# Reading a Nanobody's Interface with RelE, One Mutation at a Time

Our target was RelE, the toxin of a bacterial toxin–antitoxin "addiction" module. The site combined strands, helices and short loops, and it offered a largely hydrophobic surface with some basic side chains.

The target sequence: MVRIFVQTLSYMKLLDEKNITGLQEMIEDIILKNPHAGDVIPGLGGLRKLRVADPNRKKGKRGGLRILYLDVPKRELIYLIYLYGKDESENISNDVKKRIFTLVKAIKGE

The starting nanobody: QVQLVESGGGLVRTGGSLRLSCAASGSSSYFFLSKWYRQAPGLQREWIATIFRYGDHMYASSVEGRFTGSRENEETVYLYLNNLEPEDTAVYYCEVLDDYTFELYWGQGTQVTVSS

Predicted complex (target, then binder):
């Protein structure tokens, strides 16, 4: 199975802000092994949320990362759209969801 | 704030070619993708192309093979219109999705007129 990862600039900025060595490679490896690893978020066009442990977190600390991504098998692309920490928010805001949904529809040609 | 300007329209004879451009003003605007639409008088706005940041672009069947999109840079997209026909006469619009904010922006349109 072949996929090319396409990152939004929003995702890249958020990724850089975490400053975690090897994080992008870990995210890619998880998704390539199973493109359906993340849970589908209802109502967002097939967008998935992947939960990833922060590799720099100490044992026993709460936290983790959330990656919002869209697998587009017909075009052999995986879009990495957004990234946030669990400690920053339990859920992304409705405004962010609406904007991400607009992007998902555009990617799919809808 | 982002402002989009379409340009490159004009009057051309059947079989002619034009290059339309869609450019943003503003240092923070980066195109994730852009869509091209056209609207002839009395008709509904018709999608004609989607120009992605990566991968193959998409075209409506009515223009495939004649129209080609390309990305000049992060802030500018072109649409090449070849082998134009009178039925291609319309106002051409560009819609852009911003790569940071995921907001949609529209231009004012550029007129393309194809004469026999």
């Amino acid at each position: 199975m072949v996929r090319i990862f396409v990152q939004t600039l929003s995702y890249m900025k958020l990724l850089d802000e975490k400053n975690i060595t090897g994080l992008q490679e870990m995210i890619e490896d998880i998704i390539l092994k199973n493109p359906h690893a993340g849970d589908v978020i209802p109502g967002l066009g097939g967008l998935r949320k992947l939960r990833v442990a922060d590799p720099n977190r100490k044992k026993g600390k709460r936290g983790g990362l959330r990656i919002l991504y869209l697998d587009v098998p017909k075009r052999e692309l995986i879009y990495l759209i957004y990234l946030y920490g669990k400690d920053e928010s339990e859920n992304i805001s409705n405004d962010v969801k609406k904007r991400i949904f607009t992007l998902v529809k555009a990617i799919k040609g809808e | 704030q982002v402002q989009l300007v379409e340009s490159g329209g004009g009057l051309v004879r059947t079989g002619g070619s034009l290059r339309l451009s869609c450019a943003a003003s503003g240092s923070s605007s980066y195109f994730f993708l852009s869509k091209w639409y056209r609207q002839a008088p009395g008709l509904q706005r018709e999608w004609i192309a989607t120009i992605f940041r990566y991968g193959d672009h998409m075209y409506a069947s009515s223009v495939e093979g004649r129209f080609t999109g390309s990305r000049e840079n992060e802030e500018t997209v072109y649409l090449y219109l070849n082998n134009l026909e009178p039925e291609d006469t319309a106002v051409y619009y560009c819609e852009v999705l911003d790569d940071y904010t995921f907001e949609l922006y529209w231009g004012q349109g550029t007129q393309v007129t194809v004469s026999s």

Residues are numbered sequentially along each chain, not by an antibody scheme. All structures and effects here were computed, and none was measured in an experiment. Each round tested one nanobody mutation against the baseline, the best design up to that point.

## Round 1: Asp99→Met

We began in CDR3, where Asp99 lay against the target's Thr8 and Leu9. It hydrogen-bonded to the backbone of Leu9, while its own backbone paired with that of Ser10.

Binding after Asp99→Met was predicted to be far weaker. No reliable pose emerged, perhaps because methionine could not replace the carboxylate as a hydrogen-bond partner.

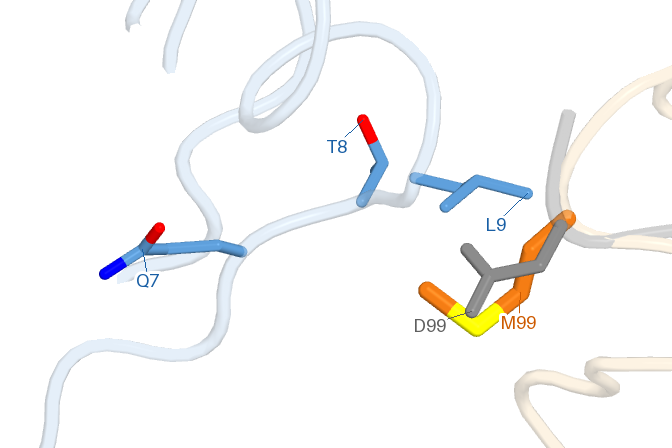
Asp99→Met near the target's Gln7, Thr8 and Leu9, with the old side chain gray, the new one orange and target residues blue. These views use one predicted model apiece and draw its polar contacts as dashes; some don't hold up in repeat predictions, and the text doesn't count them.

## Round 2: Lys35→Val

Lys35, in CDR1, only grazed the target's Ala106 and Glu110. The Lys35→Val variant's affinity probably sank far below the baseline, and the complex could not be placed with confidence. Such light contacts hardly explained this, though the lysine's charge may have mattered near Glu110.

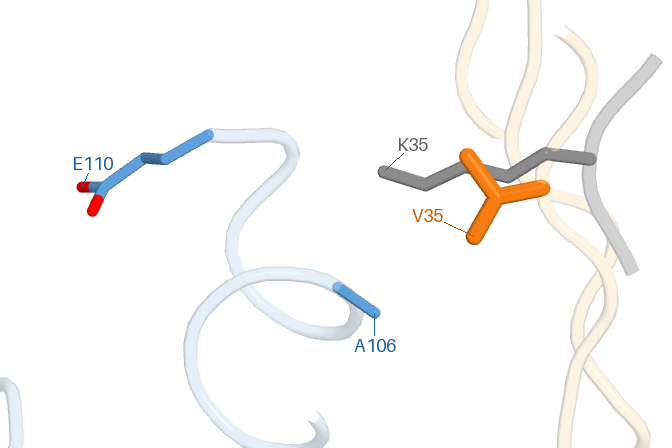
Lys35→Val near the target's Ala106 and Glu110.

## Round 3: Tyr54→Thr

In CDR2, Tyr54 rested on the target's Val6. Our model suggested that Tyr54→Thr scarcely affected recognition of the target. Threonine still reached Val6, and the binder's Asp56 gained a salt bridge to the target's Arg75, possibly offsetting the missing ring. The baseline kept its tyrosine.

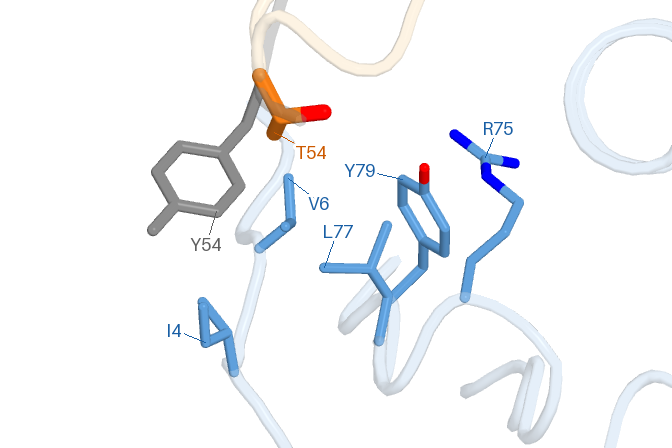
Tyr54→Thr with the target's Ile4, Val6, Arg75, Leu77 and Tyr79.

## Round 4: Asp99→Ala

We returned to Asp99 and its hold on the target's Thr8, Leu9 and Ser10. Judged against the baseline, Asp99→Ala conferred greatly diminished predicted binding, with no dependable pose. Because alanine is small, crowding alone seemed an unlikely explanation for the trouble at this position.

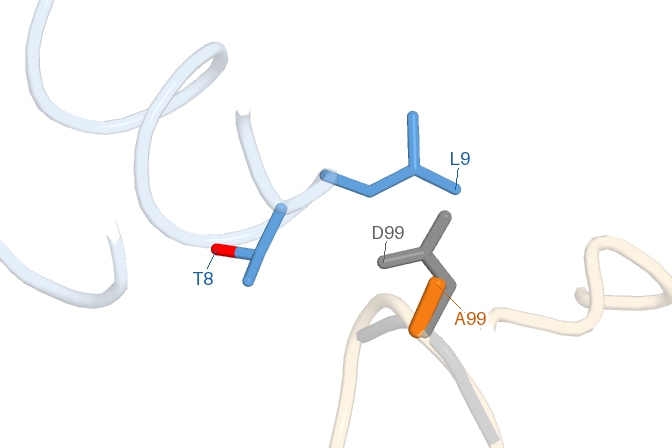
Asp99→Ala beside the target's Thr8 and Leu9.

## Round 5: Asp99→Trp

Next the same aspartate, hydrogen-bonded to the target's Leu9 backbone, became the largest residue. Asp99→Trp was likely a major setback. The model again settled on no arrangement, suggesting that extra surface could not substitute for a well-placed polar group.

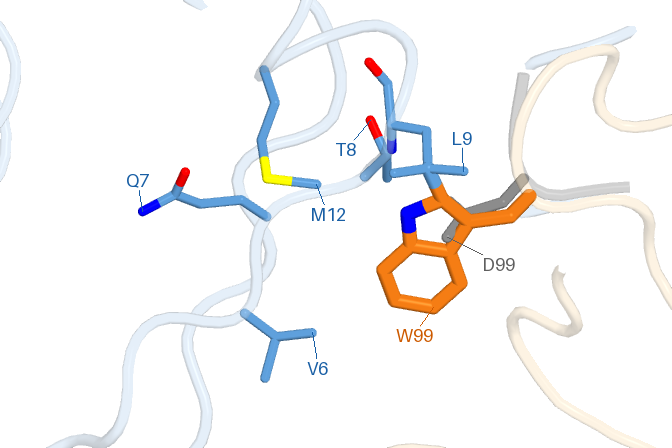
Asp99→Trp among the target's Val6, Gln7, Thr8, Leu9 and Met12.

## Round 6: Phe32→Tyr

Phe32, in CDR1, nestled among the target's Thr8, Tyr79, Leu103 and Ile107. Binding after Phe32→Tyr was computed to be much weaker, and the pose became uncertain. Tyrosine adds only a hydroxyl, but this mostly nonpolar patch may have offered it neither room nor a partner.

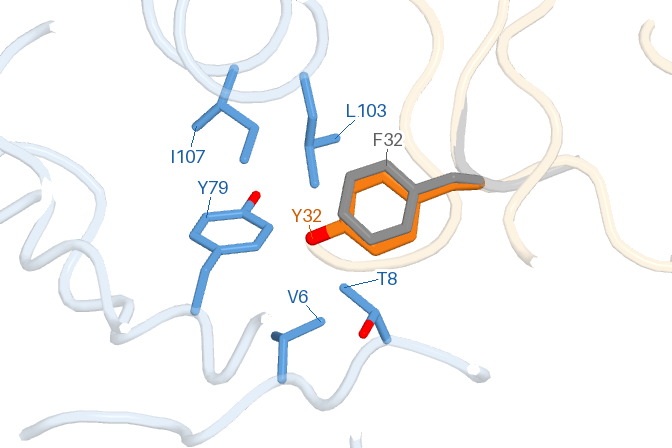
Phe32→Tyr with the target's Val6, Thr8, Tyr79, Leu103 and Ile107.

## Round 7: Glu103→Asp

The binder's Glu103, in CDR3, leaned on the target's Arg99 and formed a salt bridge with it. The Glu103→Asp variant's affinity probably stayed level with the baseline. The shorter acid gave up the packing but kept the bridge, so charge apparently mattered more than length. Glutamate stayed.

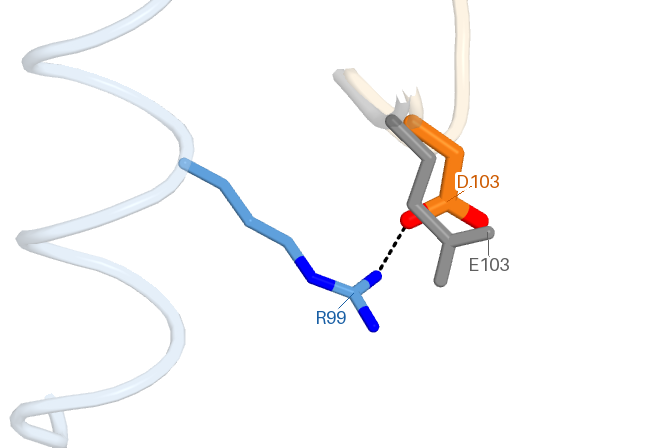
Glu103→Asp opposite the target's Arg99.

## Round 8: Arg53→Pro

Arg53, in CDR2, made only glancing contact with the target's Val6. Our model suggested that Arg53→Pro greatly enhanced recognition, and this variant became the baseline.

Proline sat directly against Val6. Its compact, nonpolar ring suited that neighbor, and by restricting the backbone it may also have held CDR2 in a favorable shape.

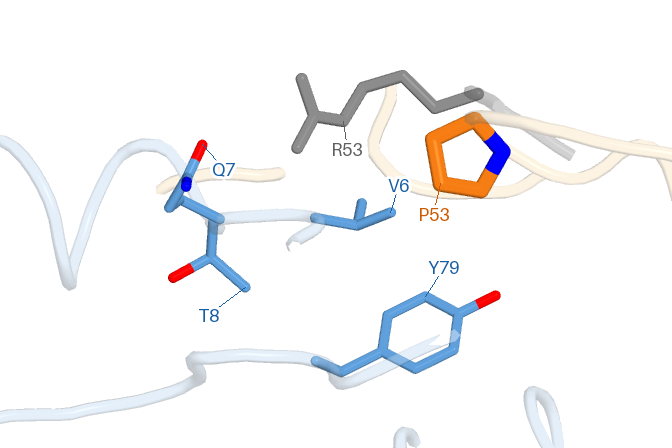
Arg53→Pro near the target's Val6, Gln7, Thr8 and Tyr79.

## Round 9: Tyr100→Asn

Back in CDR3, Tyr100 lay across the target's Leu9, Ser10 and Lys13. Judged against the new baseline, Tyr100→Asn conferred sharply diminished predicted binding. No convincing complex formed, plausibly because a small polar amide covered Leu9 poorly.

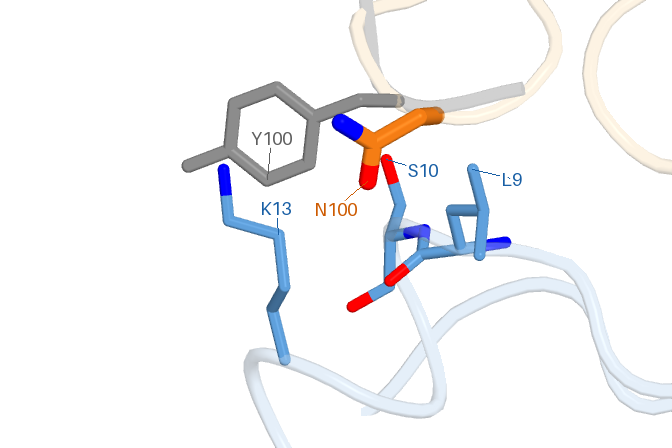
Tyr100→Asn beside the target's Leu9, Ser10 and Lys13.

## Round 10: Tyr100→Leu

The same tyrosine, spanning the target's Leu9, Ser10 and Lys13, then became leucine. Tyr100→Leu was likely a wash, and it was not adopted.

Leucine retained Leu9 and Ser10 but missed Lys13, and the binder's Glu103 stopped packing against the target's Arg99. Taken with the asparagine result, this suggested that the position needed hydrophobic bulk, though not necessarily a ring.

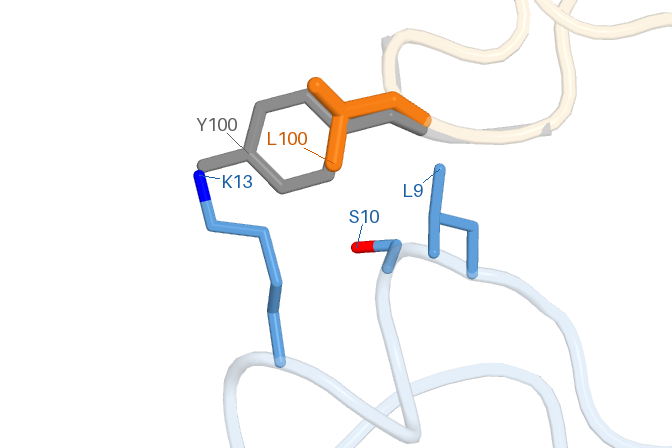
Tyr100→Leu beside the target's Leu9, Ser10 and Lys13.

## Round 11: Pro53→Met

Pro53 was seated on the target's Val6. Binding after Pro53→Met was predicted to be far weaker. Methionine found no lasting contact, and the binder's neighboring Tyr54 lost the target's Ile4 and Leu77. Being nonpolar was apparently not enough, and proline probably helped to position the residue next door.

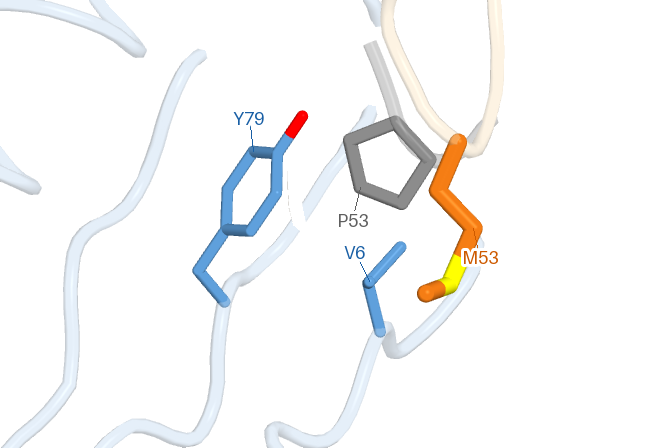
Pro53→Met near the target's Val6 and Tyr79.

## Round 12: Asp99→Thr

In this baseline, Asp99 kept its contacts with the target's Thr8 and Leu9, and its backbone paired with both Leu9 and Ser10. The Asp99→Thr variant's affinity probably fell well below the baseline, leaving no trustworthy pose. Even a small polar residue seemed unable to reproduce aspartate's geometry or charge.

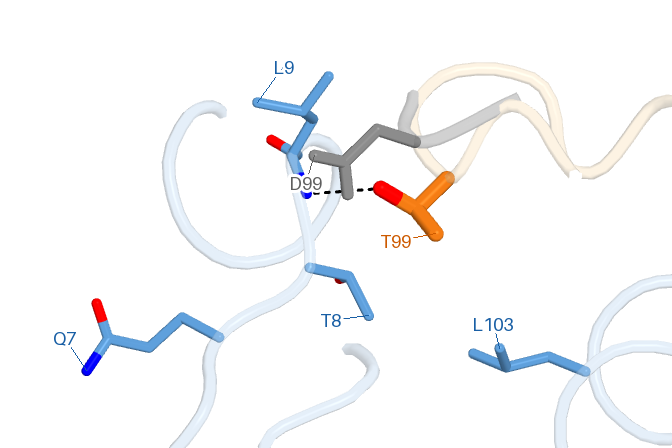
Asp99→Thr with the target's Gln7, Thr8, Leu9 and Leu103.

## Round 13: Leu97→Val

Leu97, in CDR3, pressed against the target's helical Thr102 and Leu103. Our model suggested that Leu97→Val enhanced recognition, and it joined Pro53 in the baseline.

Valine merely brushed Leu103, and the binder's Lys35 lost its packing on the target's Ala106. However, the binder's Tyr100 gained a backbone hydrogen bond to the target's Ser10. The smaller side chain may have let CDR3 settle more comfortably, although the contacts alone did not establish that.

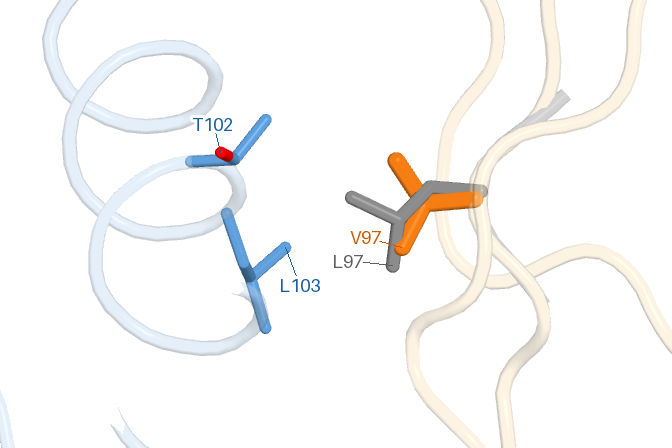
Leu97→Val facing the target's Thr102 and Leu103.

## Round 14: Asp99→Met

With Val97 in place, Asp99 still touched the target's Thr8 and hydrogen-bonded to Leu9 and Ser10. Judged against this baseline, Asp99→Met conferred much poorer predicted binding, again without a credible pose. The adopted mutations had apparently not eased the dependence on aspartate.

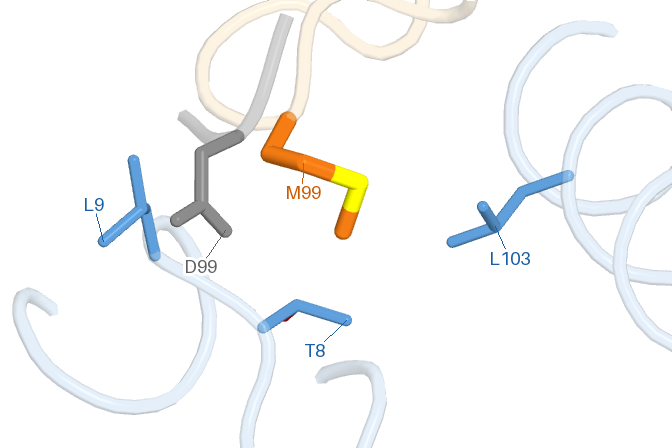
Asp99→Met near the target's Thr8, Leu9 and Leu103.

## Round 15: Tyr100→Leu

Tyr100 now had its backbone hydrogen bond to the target's Ser10, along with its packing on Leu9, Ser10 and Lys13. Tyr100→Leu was likely neither a gain nor a loss. Leucine preserved all these contacts, and the binder's Lys35 regained the target's Ala106. Hydrophobic bulk again seemed sufficient, and the baseline kept tyrosine.

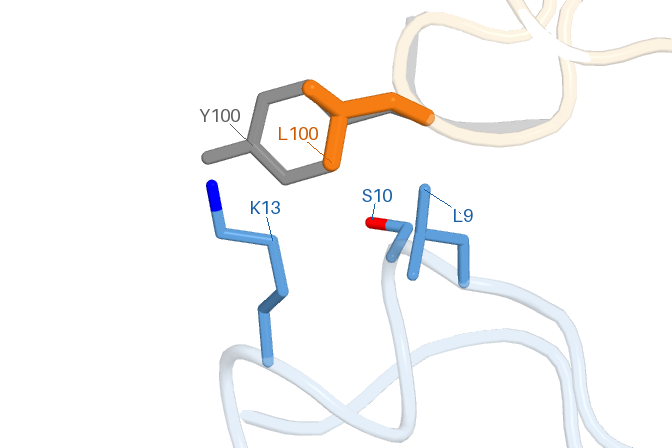
Tyr100→Leu with the target's Leu9, Ser10 and Lys13.

## Round 16: Phe32→Met

Phe32 by now reached the target's Val6 as well as Thr8, Tyr79, Leu103 and Ile107. Binding after Phe32→Met was expected to be far weaker.

Methionine let go of Val6 and Ile107, although the binder's Val97 moved closer to Leu103. Together with the tyrosine result, this pointed to a patch that preferred a broad ring with no polar tip.

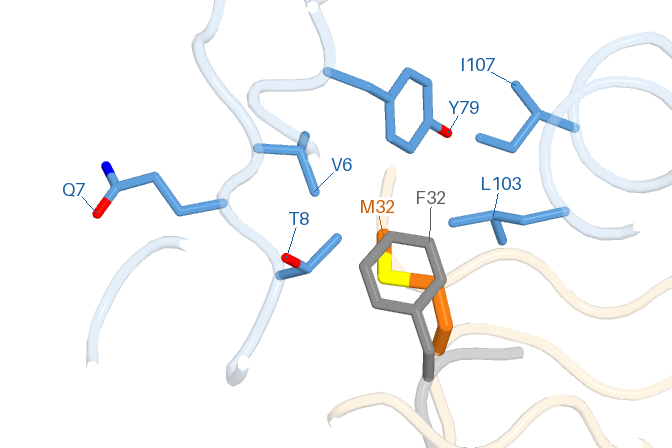
Phe32→Met among the target's Val6, Gln7, Thr8, Tyr79, Leu103 and Ile107.

## The resulting design

The best design carried Arg53→Pro and Leu97→Val. Its interface was modelled with confidence, and it was predicted to bind far better than the starting nanobody.

Its sequence: QVQLVESGGGLVRTGGSLRLSCAASGSSSYFFLSKWYRQAPGLQREWIATIFPYGDHMYASSVEGRFTGSRENEETVYLYLNNLEPEDTAVYYCEVVDDYTFELYWGQGTQVTVSS

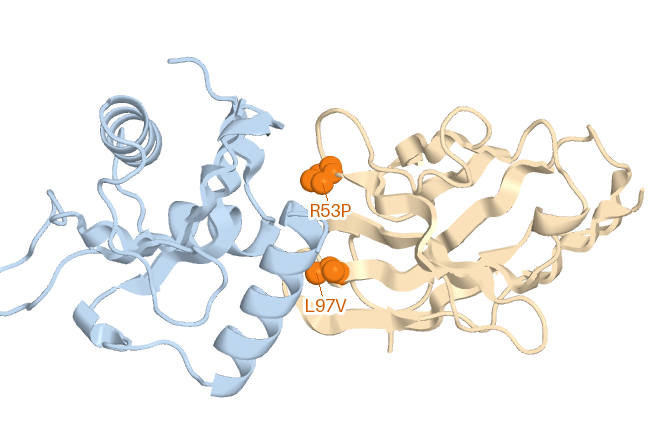
The final complex, with the target pale blue, the binder pale orange and the side chains from Arg53→Pro and Leu97→Val as orange spheres.

## What RelE wants from a binder

The predictions favored a polar anchor surrounded by well-fitted hydrophobic groups. The anchor was the binder's Asp99, hydrogen-bonded to the target's backbone at Leu9 and Ser10. Beside it, position 100 did well with tyrosine or leucine over Leu9, and position 103 accepted either acid opposite the target's Arg99. The binder's Phe102 also lay in a broad patch including the target's Ile81, Ile100 and Leu103, but it was never varied.

In CDR1, the predictions favored phenylalanine at 32, bridging the target's strands and helix, and lysine over valine at 35. They preferred proline at 53, against the target's Val6, and valine over leucine at 97, even though valine touched less. Position 54 tolerated threonine, though that was tested only before proline arrived.

The modelled results argued against replacing Asp99, adding a hydroxyl or removing the ring at 32, putting a small polar residue at 100, or placing a long, flexible side chain at 53.